Engineer: The binder covers a patch of helices, strands and loops on our target, an HTH domain-containing protein.

The target sequence is: MNKRSSYEIKEKILMLVKEKPMTYAQLERKINTGYRTIKANCEELEKLGHLEVKRVDEHPDNGQPSYFISLSEEERKRKKGKS

The starting 94-residue minibinder is: QEITIEELLETIESVEISVEGYEKALKYFDSEEAEKIIYSVSPKARKLYSDFLDFLFYDDGEKPEELKKLEKSGAGKKFFKDLSKLAKILKENQ

Backbone model:
Amino acid sequence: MNKRSSYEIKEKILMLVKEKPMTYAQLERKINTGYRTIKANCEELEKLGHLEVKRVDEHPDNGQPSYFISLSEEERKRKKGKS
Amino acid sequence: QEITIEELLETIESVEISVEGYEKALKYFDSEEAEKIIYSVSPKARKLYSDFLDFLFYDDGEKPEELKKLEKSGAGKKFFKDLSKLAKILKENQ
Repeated sequence: MNKRSSYEIKEKILMLVKEKPMTYAQLERKINTGYRTIKANCEELEKLGHLEVKRVDEHPDNGQPSYFISLSEEERKRKKGKS
Repeated sequence: QEITIEELLETIESVEISVEGYEKALKYFDSEEAEKIIYSVSPKARKLYSDFLDFLFYDDGEKPEELKKLEKSGAGKKFFKDLSKLAKILKENQ
């Protein structure tokens, strides 16, 4: 409860992007841990096959280029078994 | 390395001018010390900081050319405007 583990942070990332794709900044603000920590954990989850990182040249909200993080196709398939 | 509000303001001015300024800004803003300063100021500063990092860490493989294009575009103008807002917030909290 008094400290955050990499596991806890990864669980929150997966929970948030399950609802919709998000940028690193959006995830950082909702989880309140730090930009570098969010980015590093997302990169680990992508290497493990749980996340997909997609380049978007023009963010729909602010018009700037961003990376969007979403569940991988394989992880989305597991979603039916967990609902 | 200790980062002051004066150094952050100087870095922002450099970003508005050149690709070199952008790389200097990345060094200063992507640090534990800058994060501590900005997080202690306000939720608005935190939002501007994290949105700035989204842009700084967007890797297109041709960052200097992309910066030149963005300086002339609406998205690039917004980026520099947001940096000016961040500088104002930091200055007001000196």

Analyst: All structures and binding effects here are computed, not measured. Each candidate carries mutations in the binder and is compared with the incumbent, the best design so far.

Engineer: Take Y39K/R46K/D54E/F57D. Y39 and R46 engage target E28, and R46 also target N32. D54 hydrogen-bonds to target T23, A25 and Y35, while F57 lies against target Y35 and K39. What happens to the predicted interaction?

Analyst: It loosens drastically, leaving no reliable pose. Replacing aromatic packing with charges may contribute, but the mutations cannot be judged separately.

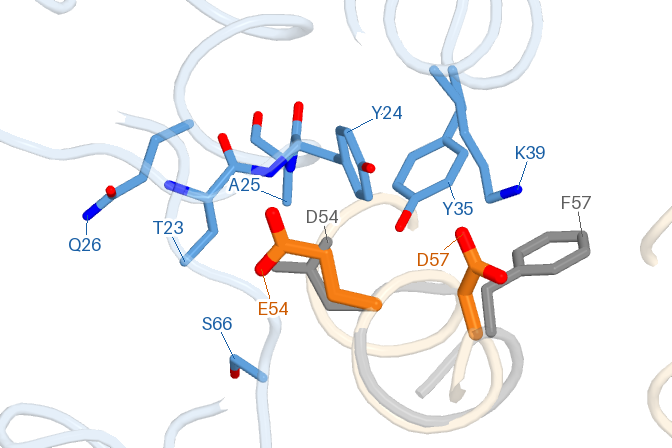
F57D and D54E overlaid on the earlier pose near target A25, Y35 and K39, with old side chains gray, new ones orange and target residues blue. Dashes in these pictures mark polar contacts in a single prediction; the text follows the consensus of the predictions, so the two can differ.

Engineer: In E35K/Y49Q/F55E, E35 forms a salt bridge with target R36, Y49 has no steady partner, and F55 rests on target P65. Does predicted binding strengthen?

Analyst: No, it gets far weaker, with no dependable placement. Lysine could repel target R36, and glutamate seems a poor partner for a nonpolar proline ring.

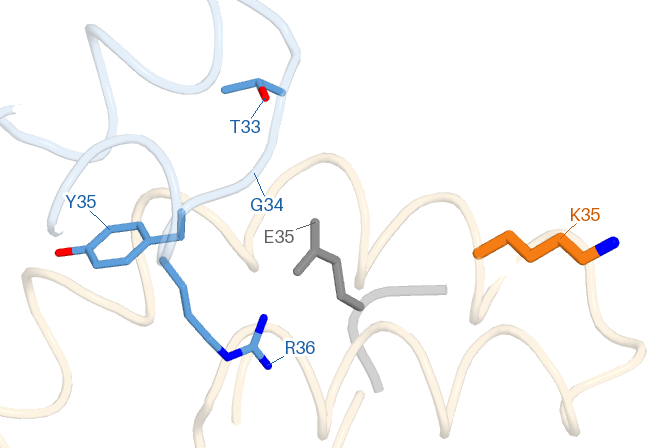
E35K overlaid on the earlier pose near target Y35 and R36.

Engineer: Y39R/R46H/K47E/Y58Q changes both partners of target E28, the lysine beside target R29, and the tyrosine contacting target R55, D57 and P65 through Y67. What does it do to modelled binding?

Analyst: It weakens it greatly, and the pose is uncertain. K47E should relieve repulsion, but losing aromatic rings may outweigh that.

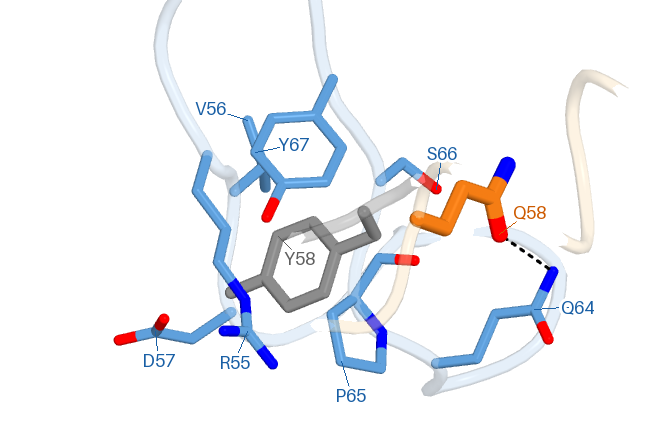
Y58Q near target R55, D57 and P65.

Engineer: E35K/S50Y/D54E/L70I alters the bridge to target R36, the S50 hydrogen bond to target R29, the D54 network, and a leucine grazing target P65. Is it predicted to strengthen or weaken binding?

Analyst: To weaken it severely, with no convincing complex. Larger side chains at binder positions 50 and 54 might crowd target A25, though the charge reversal is also suspect.

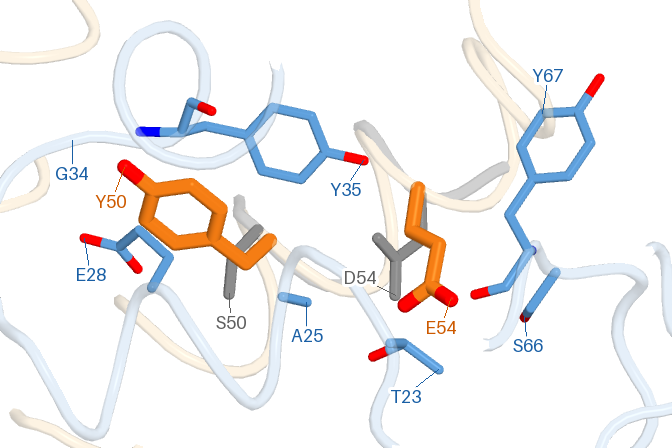
D54E and S50Y overlaid on the earlier pose near target T23, A25 and Y35.

Engineer: A75I enlarges a helix 6 residue that brushes target G63 and Q64. Where does it stand against the incumbent?

Analyst: Level in predicted binding, so it is set aside. Isoleucine only skims target G63, apparently finding little to grip.

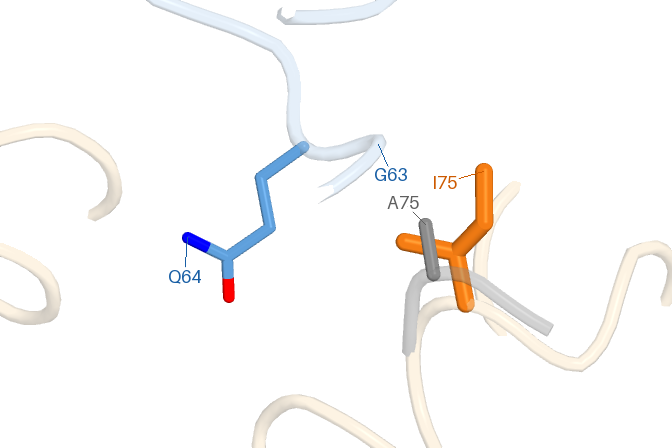
A75I near target G63 and Q64.

Engineer: I17L changes a loop residue with no steady target contact. What happens to the computed interaction?

Analyst: It tightens, and this becomes the incumbent. Leucine has no steady partner either, so contacts don't explain the gain.

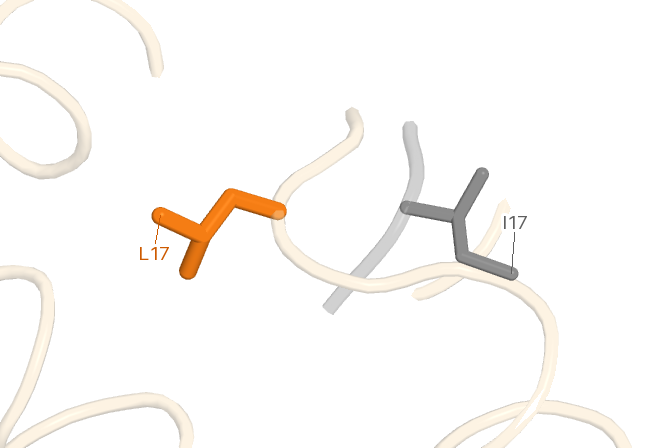
I17L, with the old binder overlaid on the new pose.

Engineer: S50A alters the helix 4 serine that sits against target A25 and hydrogen-bonds to target R29. Does predicted binding strengthen?

Analyst: No, it gets weaker. Alanine keeps the packing but lacks the hydroxyl, and the lost hydrogen bond probably costs more than new packing elsewhere returns.

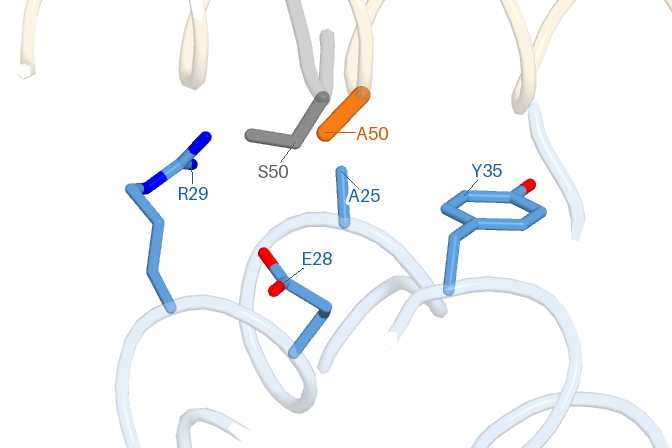
S50A near target A25 and R29.

Engineer: In K47N/L53M/D59A, K47 lies close to positively charged target R29, L53 contacts target Y35, and D59 hydrogen-bonds to target Y67. What does that do to modelled binding?

Analyst: It strengthens it, and all three carry forward. N47 hydrogen-bonds to target R29, M53 keeps the leucine's contacts, and A59 lets go. Binder E35 gains contacts around target R36, while S50 loses its hydrogen bond and F55 its packing. Relieving charge repulsion plausibly helps, but no mutation is isolated.

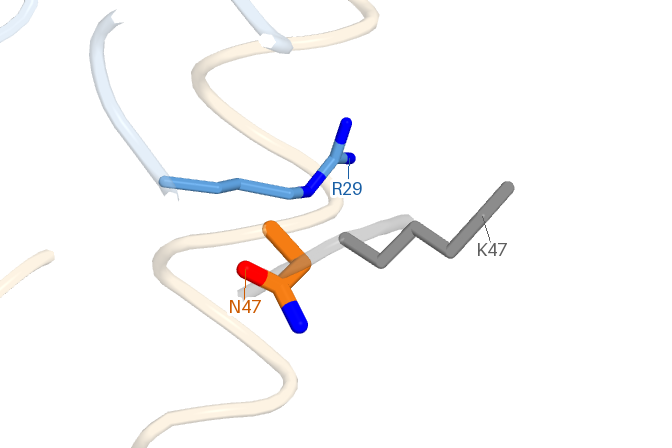
K47N beside target R29.

Engineer: Consider R46P/M53I/F57L/Y58E. R46 hydrogen-bonds to target N32, M53 and F57 flank target Y35, and Y58 covers target R55, P65 and S66. Is binding predicted to strengthen or weaken?

Analyst: To weaken sharply, without a trustworthy pose. Proline could distort helix 4, which also loses aromatic surface.

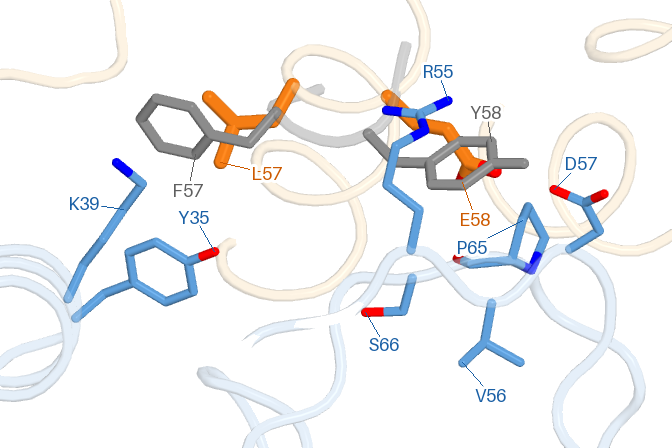
Y58E and F57L overlaid on the earlier pose near target Y35, R55 and P65.

Engineer: F55M replaces a helix 4 residue that now lacks a steady partner. Where does it stand?

Analyst: Level with the incumbent in the predictions, and it isn't kept. Methionine reaches target P65, but that contact seems to add little.

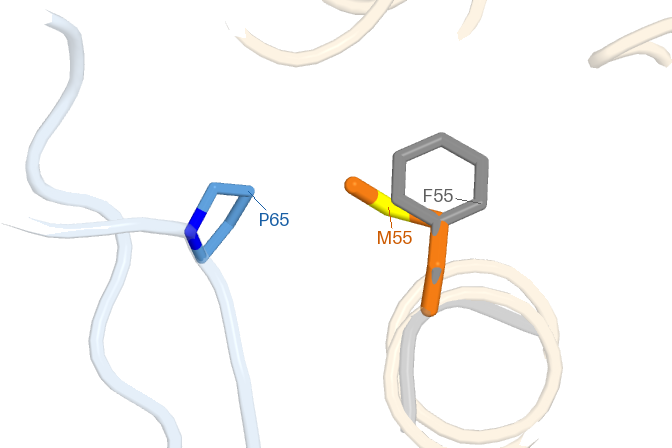
F55M beside target P65.

Engineer: D30P/D51E/M53I/F57I changes aspartates paired with target R36 and R29, respectively, plus residues packed against target Y35. What happens to the predicted interaction?

Analyst: It loosens greatly, and no pose is credible. Proline cannot form a salt bridge, and isoleucines, branched near the backbone, may fit target Y35 poorly.

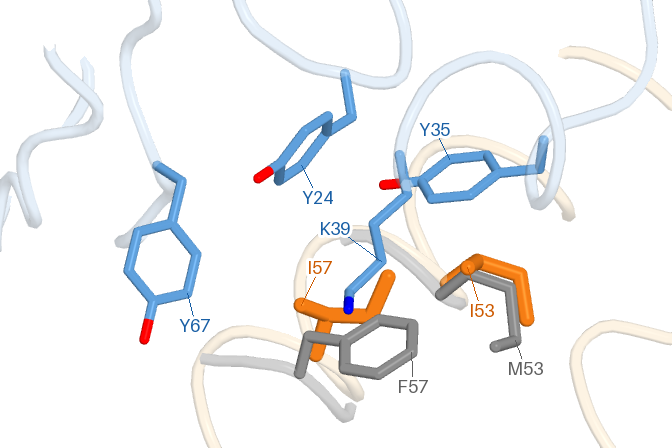
F57I and M53I near target Y35, K39 and Y67.

Engineer: S50A comes up on this incumbent, where the serine only packs against target A25. Does modelled binding strengthen?

Analyst: No, it stays about the same, and serine remains. Alanine preserves that packing, although binder N47 loses some contact with target R29. The hydroxyl no longer has a target partner, which probably explains why removing it costs less than before.

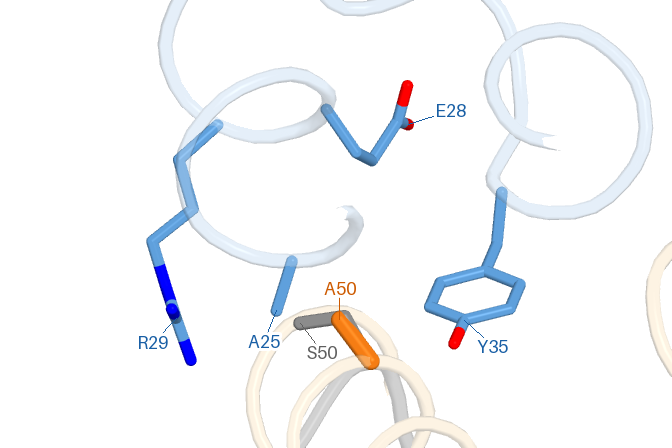
S50A near target A25, E28 and R29.

Engineer: L9I is in helix 1, with no steady target contact. What does it do to computed binding?

Analyst: Nothing notable, so the incumbent stays. Isoleucine likewise has no partner, and binder F55 regains target P65 without evident benefit.

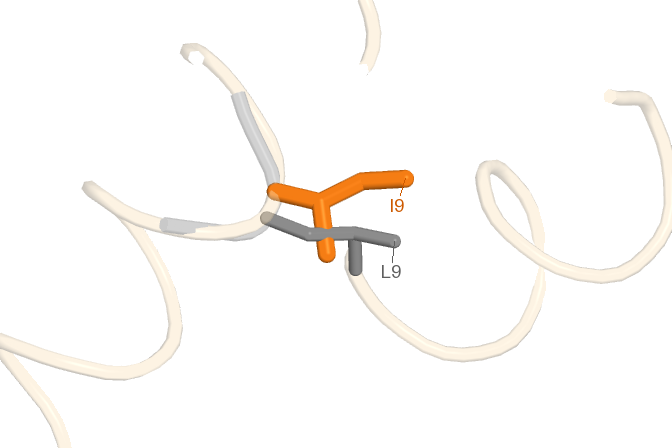
L9I in the binder.

Engineer: L9I/S50A/L70Q combines that mutation with changes at the serine against target A25 and the helix 5 leucine grazing target P65. Is binding predicted to strengthen or weaken?

Analyst: Neither, and the incumbent holds. A50 keeps its packing, while Q70 only brushes target D57 and P65, suggesting this edge tolerates a polar side chain.

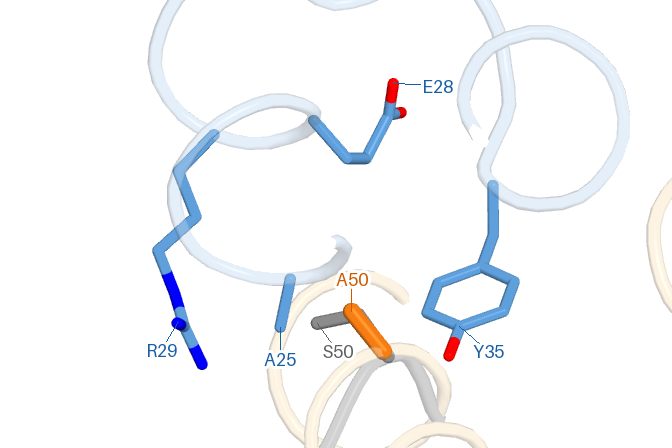
S50A near target A25 and R29.

Engineer: In E35W/R46Y/S50F, E35 hydrogen-bonds to the backbone of target Y35 and R36, R46 binds target N32, and S50 meets target A25. Where does this candidate stand?

Analyst: Far behind in predicted binding, and the pose shifts. W35 merely grazes target N32, Y46 lies against target R29, and F50 stays on target A25. Binder D30 loses target R36 and approaches the like-charged target E28. The bulky rings probably displace the polar network.

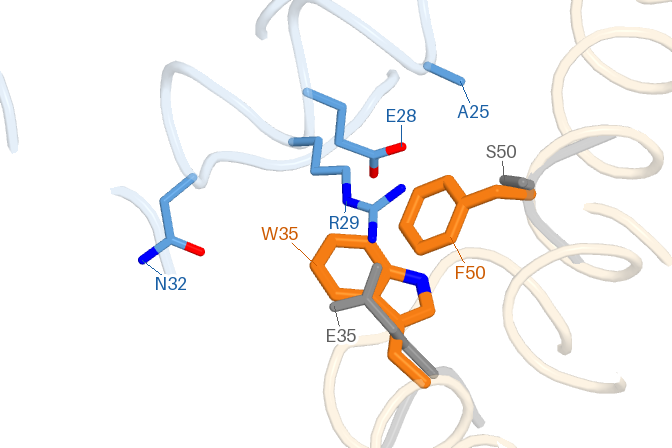
S50F and E35W near target A25, R29 and N32, with the old binder overlaid on the new pose.

Engineer: F57A changes the helix 4 ring lying against target Y35, K39 and Y67. What happens to the modelled interaction?

Analyst: It loosens. Alanine reaches only target Y67, and contacts regained by binder S50 and F55 don't compensate. Since this mutation comes alone, it is good evidence that the ring's packing matters.

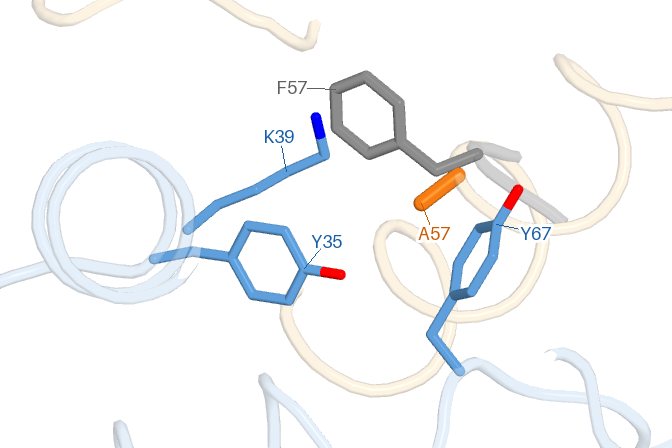
F57A near target Y35, K39 and Y67.

Engineer: In N47D/Y49F/D51Y/Y58D, N47 and D51 engage target R29, Y49 now rests on target Y35, and Y58 spans target R55, P65 and S66. Does predicted binding strengthen?

Analyst: No, it gets much weaker, with no reliable placement. D51Y removes the salt bridging group, and Y58D trades a ring for a charge near acidic target D57. Either could contribute.

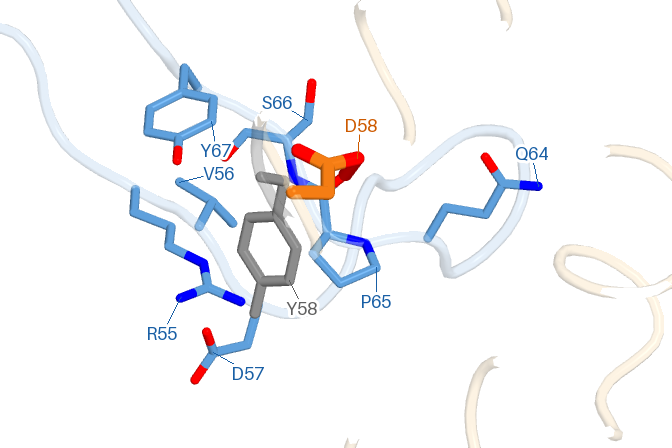
Y58D near target R55, D57 and P65.

Engineer: Take L9I/E10K/S50A/Y58F. L9 and E10 lack steady target contacts, S50 meets target A25, and Y58 hydrogen-bonds to target D57 alongside its packing. What does this do to computed binding?

Analyst: It strengthens it, giving a new incumbent. F58 loses the bond to target D57 but keeps its packing and its backbone hydrogen bond to target R55, so the ring seems more important than the hydroxyl. A50 still meets target A25, and I9 and K10 have no partners. Binder D30 and N47 each lose a hydrogen bond. L9I and S50A were neutral on the previous incumbent, pointing toward E10K, Y58F or the combination, but contacts don't explain the gain.

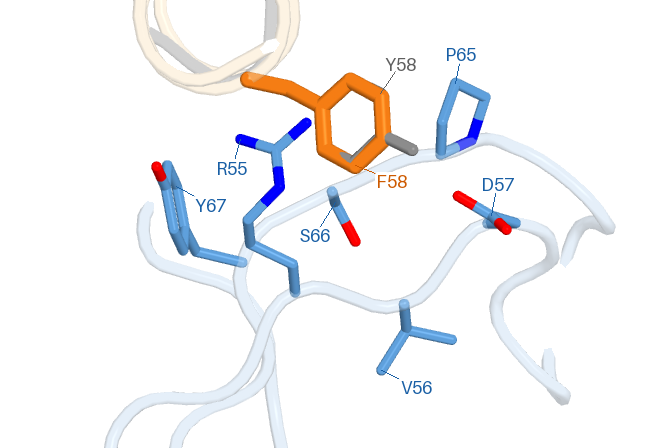
Y58F near target R55, D57, P65 and S66.

Engineer: Which design is best overall?

Analyst: That one, carrying L9I/E10K/I17L/K47N/S50A/L53M/Y58F/D59A. It is predicted to bind far better than the start, with a confidently modelled interface.

Its sequence is: QEITIEELIKTIESVELSVEGYEKALKYFDSEEAEKIIYSVSPKARNLYADFMDFLFFADGEKPEELKKLEKSGAGKKFFKDLSKLAKILKENQ

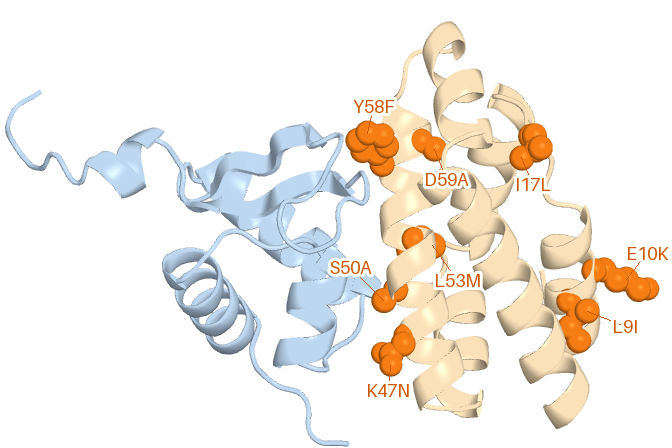
The final complex, with the target pale blue, the binder pale orange and mutated side chains as orange spheres.

Engineer: So what does this target want from a binder?

Analyst: The predictions favor a helix that surrounds target Y35 with large hydrophobic side chains, here binder Y49, M53 and especially F57. They favor an aromatic at binder position 58 over target R55, P65 and S66, and a small residue at 50 against target A25. Serine there appears preferable when it can reach target R29.

The best model also has binder D54 hydrogen-bonding to target T23, A25 and Y35, and binder D30, D51 and E62 pairing with target R36, R29 and R55, respectively. Binder E35 holds the target backbone, while Y39 and R46 bond to target E28 and N32. These positions were never changed alone, so their individual worth is uncertain.

The predictions argue against shrinking binder F57 to alanine. More tentatively, since the evidence comes from combined mutations, they disfavor positive charges facing the target's arginines, bulky rings at binder position 50, proline within helix 4, and polar replacements for the aromatics at binder positions 57 and 58.